User: My target is a DUF4105 domain-containing protein from Prevotellaceae.

Target sequence: MKKIKYILFALLLTAATGASAKRIQPAHVYMFGFSASFQDSIIYITDIQDVRGAWMDSKTKFLEGRDHYSYQLKEYFADSLQLQQRVCMTFFATSKKKAERKKEKLLSKYIDKKKKLIYDIRRVSIQDFKFEPVNMSPEQ

Starting minibinder sequence: SEYKEIADNLARILLDKVGDRREALEEAIAATKLFVEVAEKYAGDTVDGKRNIKIAKSAIEYYKAQL

The predicted pose of the binder on its target:
């Protein structure tokens, strides 16, 4: 009885400290970037990327440093394409199918053949731009 | 004046595509509203997103005044 009680208590403590961590690092965070401007009818969208080493809030499941990922894409447009001041957005999910559905839903707002507005949709390949994981590790 | 140049550029692009001034302005409003909708949801908490949303909303009112 006492051995089982201590083992269960130790497992509970381990689970509580690990499971209660403020941040979690999922095995996969599938990301894509999206960029729009009201100066033109051009939309940039990246491939879905498997970003290893990204962090999420354990309670809300929000992506930690989402604005930093969006800034990476903004820097790419500024530095590589000479495109200043485009609004960049980061989309994410922990499953590839969910990320694909988010991408499809977003694109459907811009690929509506019943509307007269025709967007020029430009893909940014992973060969041209790759997200780098934002380090949110606790300092050791 | 900065948002007016941007707004006029988009309206001109749309006018070249649709050939009707009123339709071009209505399409420019629709495009700019879509930008605001997406940006408010996914970039509304950033300094850059907030600035662009404010400018885009001003552009929408500028188009409406020309209808």

What is the site like?

Advisor: It combines hydrophobic target strand residues, including V87, M89 and F91, with a helix carrying K109 and Y110 and loops around F38 and Y119. The 67-residue binder meets it with three helices, helix 2 supplying much of the packing. All structures and binding outcomes here come from computation, not experiment.

User: What does E23D/E27V/V47E do?

Advisor: Predicted binding is greatly reduced, so the starting design stays. In binder helix 2, E23 and E27 originally rest against target K116, with E23 forming a salt bridge, while V47 in helix 3 has no stable contact. The variant cannot be placed reliably. Disrupting the charge pairing is a possible cause, but the changes are not separated.

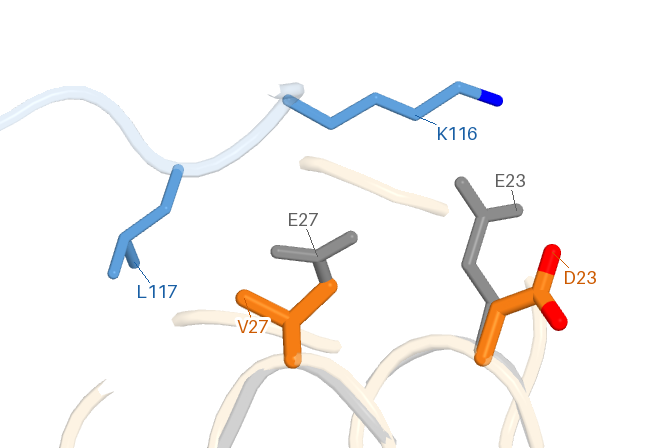
E23D/E27V is overlaid on the earlier pose near target K116 and L117, with old side chains gray, new ones orange and target residues blue. Throughout, dashed lines are the polar contacts of just the one model drawn; only those that persist from model to model count as bonds in the text.

User: What about F35M?

Advisor: It underperforms in silico and is dropped. Binder F35, in helix 2, nestles among target A36, S37, F38 and V87. With methionine the binding pose is uncertain, so it is only an inference that a flexible chain fills this space less well than a ring.

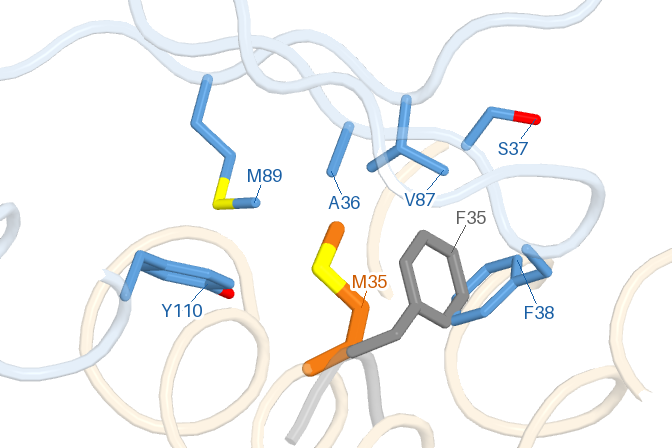
F35M is shown with target A36, S37, F38 and V87.

User: How does A31N fare?

Advisor: Predicted binding is greatly improved, making this the best design so far. In binder helix 2, A31 only grazes target L117 and Y119, whereas asparagine settles against Y119. Its longer reach probably helps, even though binder L14 loses contact with target L117.

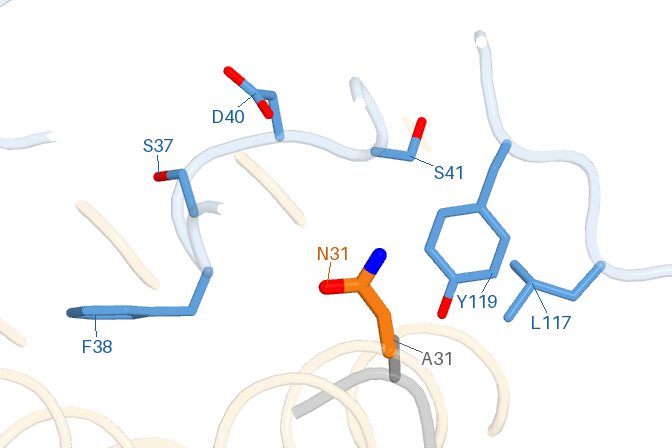
A31N is shown with target S41, L117 and Y119.

User: And L10E on that background?

Advisor: It is predicted to impair binding, so leucine stays. Binder L10, in helix 1, lies against target Q39 and D40. Glutamate touches target F38 and Q39 instead, and binder T32 replaces N52 against F38. A negative charge may be unwelcome so near the acidic D40.

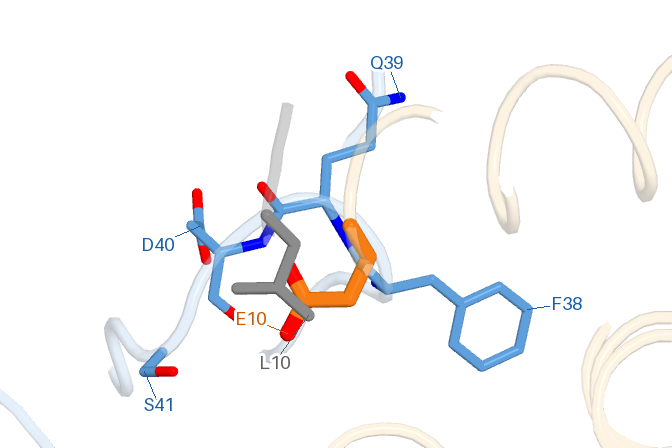
L10E is shown with target F38, Q39, D40 and S41.

User: What happens with A43G?

Advisor: Predicted binding is reduced, and alanine is kept. Binder A43 sits in a loop and touches target M89, which glycine hardly reaches. Removing the methyl group probably costs hydrophobic contact and may also loosen the loop.

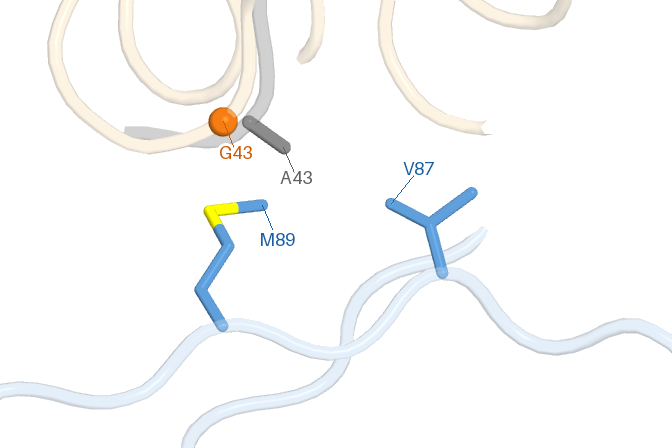
A43G is shown with target V87 and M89.

User: How about Y42M/R51L?

Advisor: The variant underperforms badly in silico and is set aside. Binder position 42, in helix 2, contacts target M89 and F91 with either side chain, while position 51 in helix 3 has no persistent partner before or after. Binder T32 again replaces N52 against target F38. These contacts do not explain so large a drop.

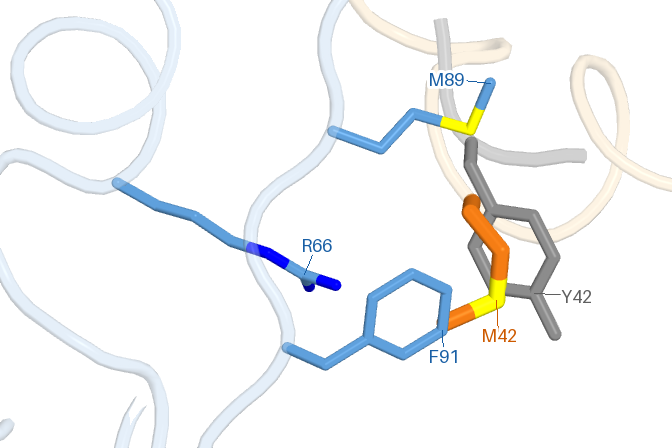
Y42M is shown with target R66, M89 and F91.

User: What does L34E do?

Advisor: It is predicted to impair binding severely, so L34 remains. This leucine in binder helix 2 lies against target K109, Y110 and Y119. Glutamate forms a salt bridge with K109 and still touches Y110, but loses Y119. Binder V38 and A43 also part from target Y110 and M89, respectively. The charge pair apparently cannot repay the lost hydrophobic packing.

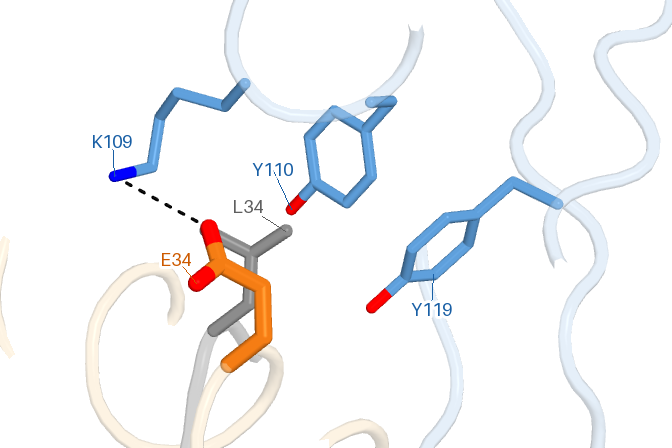
L34E is shown with target K109, Y110 and Y119.

User: And I6R?

Advisor: It outperforms the best design so far in silico and is carried forward alongside A31N. In binder helix 1, isoleucine touches target F38 and Q39. Arginine keeps those contacts, reaches target Q85, and hydrogen-bonds to Q39 and the Q85 backbone. Binder L10 gains a backbone hydrogen bond with Q39 and contact with target S41, though binder N52 leaves F38. A long chain with a polar tip seems to suit these partly polar loops.

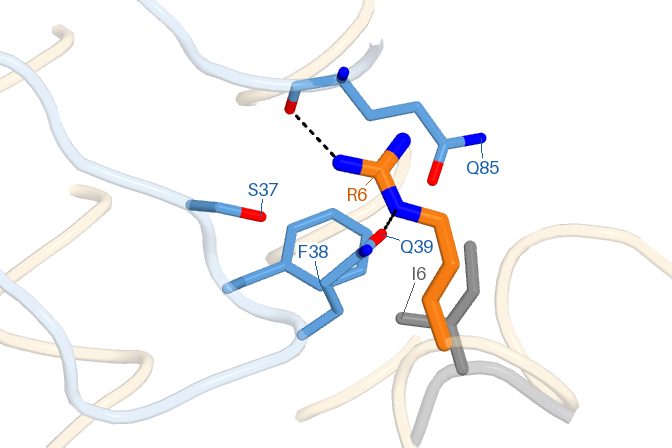
I6R is shown with target S37, F38, Q39 and Q85.

User: What does F35M do in this design?

Advisor: Predicted binding is sharply reduced, and phenylalanine stays. Methionine still reaches target A36, F38 and V87 but misses S37. Despite new contacts elsewhere, binder R6, N9 and L10 lose their hydrogen bonds to target Q39. This suggests that the ring helps seat that target loop against helix 1.

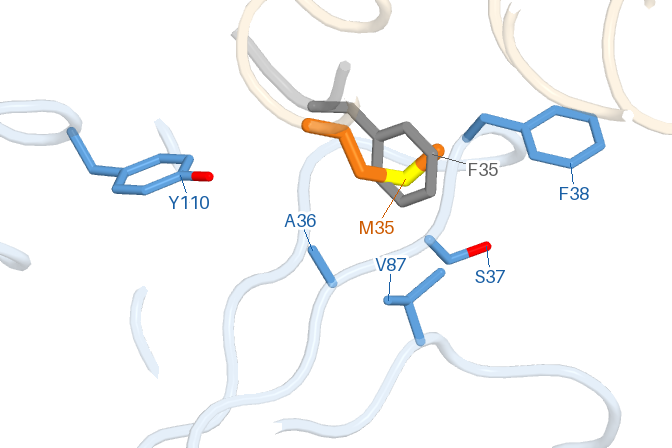
F35M is shown with target A36, S37, F38, V87 and Y110.

User: How does E27I/A39V compare?

Advisor: It is predicted to improve binding, and both changes in binder helix 2 are kept. E27 only skims target K116, whereas isoleucine lies against L117 and I118. Binder A39 has no stable partner, but valine reaches target V87. Target I118 also gains contact with binder L14 and K17, plus a hydrogen bond from its backbone to N31, while binder L34 loses target Y119. Added hydrophobic contact probably helps, though neither change can be credited alone.

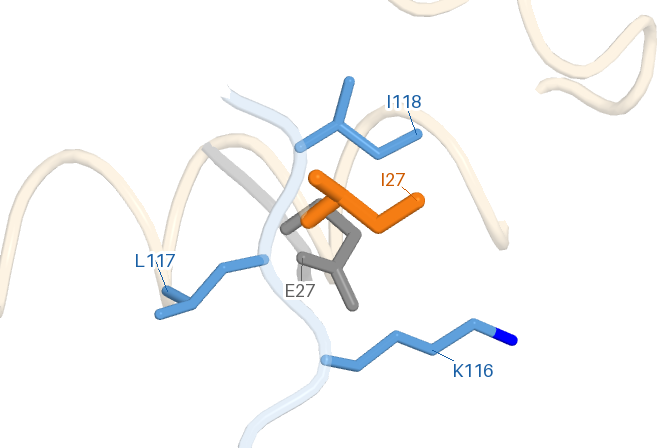
E27I is shown with target K116, L117 and I118.

User: What about N52Q?

Advisor: Predicted binding is essentially unchanged, so N52 stays. Either amide at this position in binder helix 3 touches target V87, and the extra length finds no new partner. The backbone hydrogen bond between binder L10 and target Q39 disappears without an evident cost.

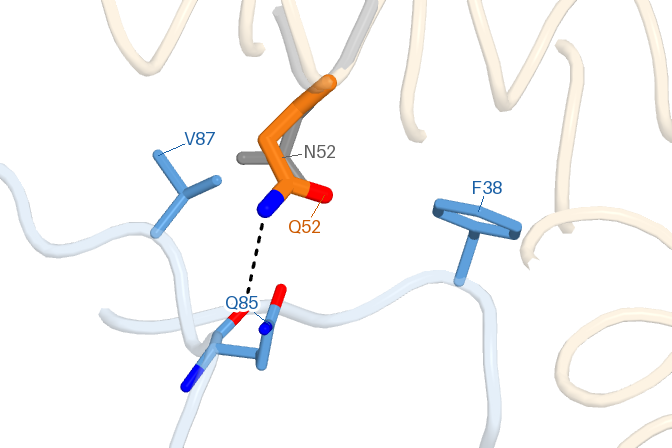
N52Q is shown with target F38, Q85 and V87.

User: And L10Y/V38F?

Advisor: This variant underperforms by a wide margin in silico and is discarded. Binder Y10 gains a hydrogen bond to target S41 but loses the backbone bond to Q39. In binder helix 2, V38 touches target M89 and Y110; phenylalanine keeps M89 and trades Y110 for target F34, F91 and L106. Binder R6 and N9 also lose their bonds to Q39. The added bulk may shift the binder, although either ring could be responsible.

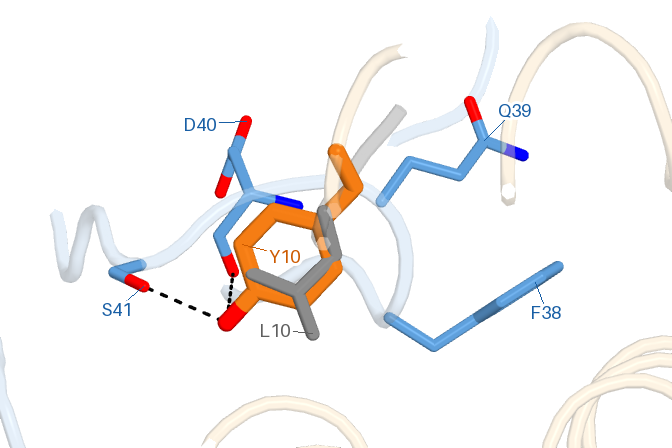
L10Y is shown with target F38, Q39, D40 and S41.

User: What happens with F35V?

Advisor: Predicted binding is reduced, and binder F35 is retained. Valine touches target A36 and F38 but no longer S37 or V87, and binder R6 and N9 lose their hydrogen bonds to target Q39. As with methionine, hydrophobicity alone seems insufficient without the ring's size and shape.

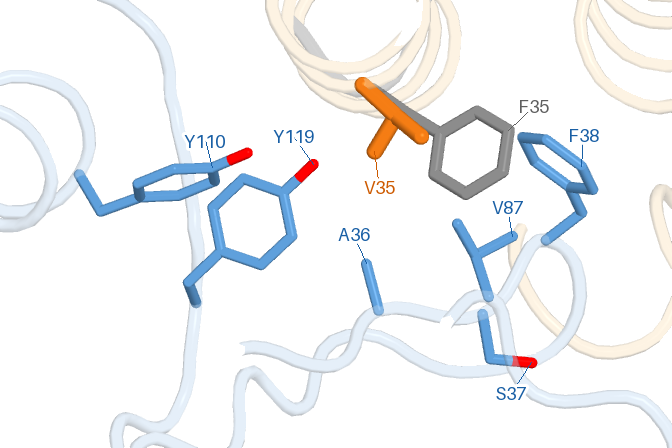
F35V is shown with target A36, S37, F38 and V87.

User: How does I27K/N31D/L34Q fare?

Advisor: It is predicted to impair binding, and none of these helix 2 changes is kept. Binder K27 gives up target L117 and I118 and merely brushes K116. Binder D31 still touches target Y119 but loses the hydrogen bonds to I118 and Y119. Binder Q34 bonds to the backbone of target K109 but loses L117, and binder E37 loses its salt bridge to K109. Together, the changes appear to loosen the hold on this hydrophobic stretch of loop.

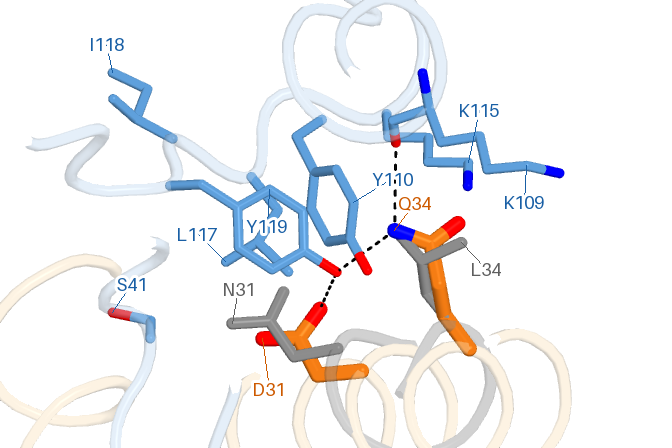
L34Q and N31D are shown with target K109, Y110, L117, I118 and Y119.

User: What does Y42F/I55Q/Y63L do?

Advisor: Predicted binding is improved, making this the best design so far. Binder position 42 sheds its hydroxyl and still meets target M89 and F91. In binder helix 3, Q55 touches target F38 as isoleucine does, while L63 lacks tyrosine's faint contact with it. Elsewhere, binder R6 gains a hydrogen bond to target S37, binder T32 meets F38, and binder K41 no longer sits near the like-charged target K105. The benefit may be indirect and cannot be assigned to a single change.

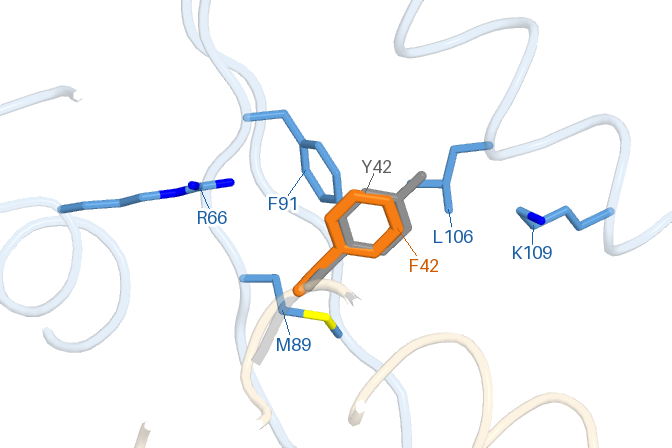
Y42F is shown with target M89, F91 and L106.

User: And L10N/V18T/F42Y?

Advisor: It performs about the same in silico and is not adopted. Binder N10 keeps the backbone bond to target Q39 and adds hydrogen bonds to S41 and the F38 backbone. Binder position 18, in helix 1, only grazes target I118 either way, and position 42 keeps target M89 and F91. However, binder I27 loses target L117, and binder K41 is again near target K105. Gains and losses may cancel.

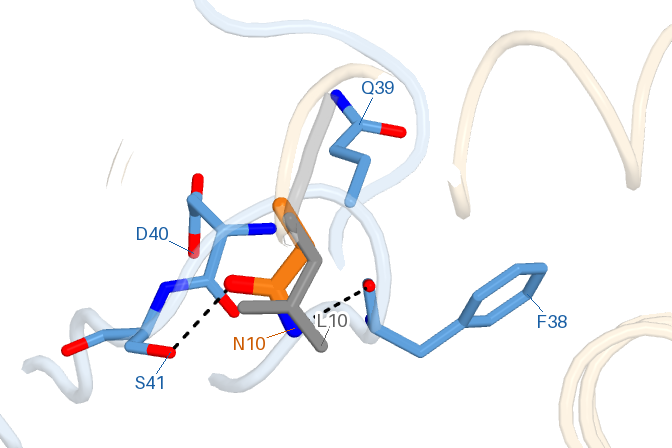
L10N is shown with target F38, Q39, D40 and S41.

User: Which design is best overall?

Advisor: The one carrying I6R/E27I/A31N/A39V/Y42F/I55Q/Y63L. It far outperforms the start in silico, and its interface is predicted with confidence.

Final sequence: SEYKERADNLARILLDKVGDRREALEIAIANTKLFVEVVEKFAGDTVDGKRNIKQAKSAIEYLKAQL

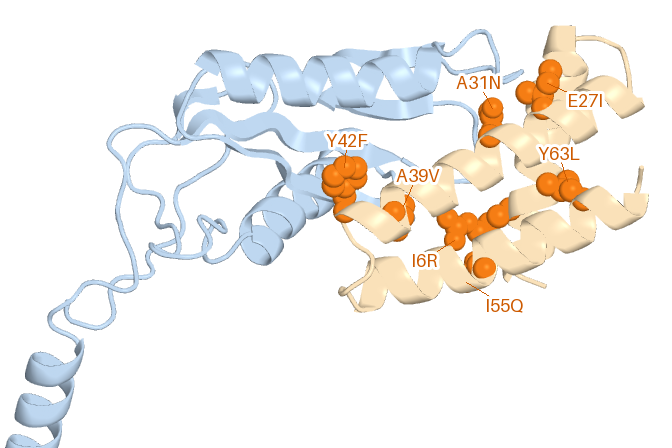
The whole final complex is shown with the target pale blue, the binder pale orange and side chains that differ from the start as orange spheres.

User: What does this target want from a binder?

Advisor: The predictions favor a hydrophobic face on binder helix 2: phenylalanine at 35 against target A36 through F38 and V87, leucine at 34 against target K109 and Y110, and an aromatic ring at 42 beside target M89 and F91. Binder A43 extends that face, as do I27 and V39, which are supported only as a pair.

Around it, they favor polar side chains that reach the target's loops: asparagine at binder position 31 for target I118 and Y119, and arginine at 6 for target S37, Q39 and Q85. Binder E37 and D48 pair with target lysines, and helix 3 covers target F38.

They disfavor glutamate at binder positions 10 or 34, methionine or valine at 35, glycine at 43, and large rings at 10 and 38 together. A new salt bridge or hydrogen bond need not improve predicted binding when it costs the surrounding fit.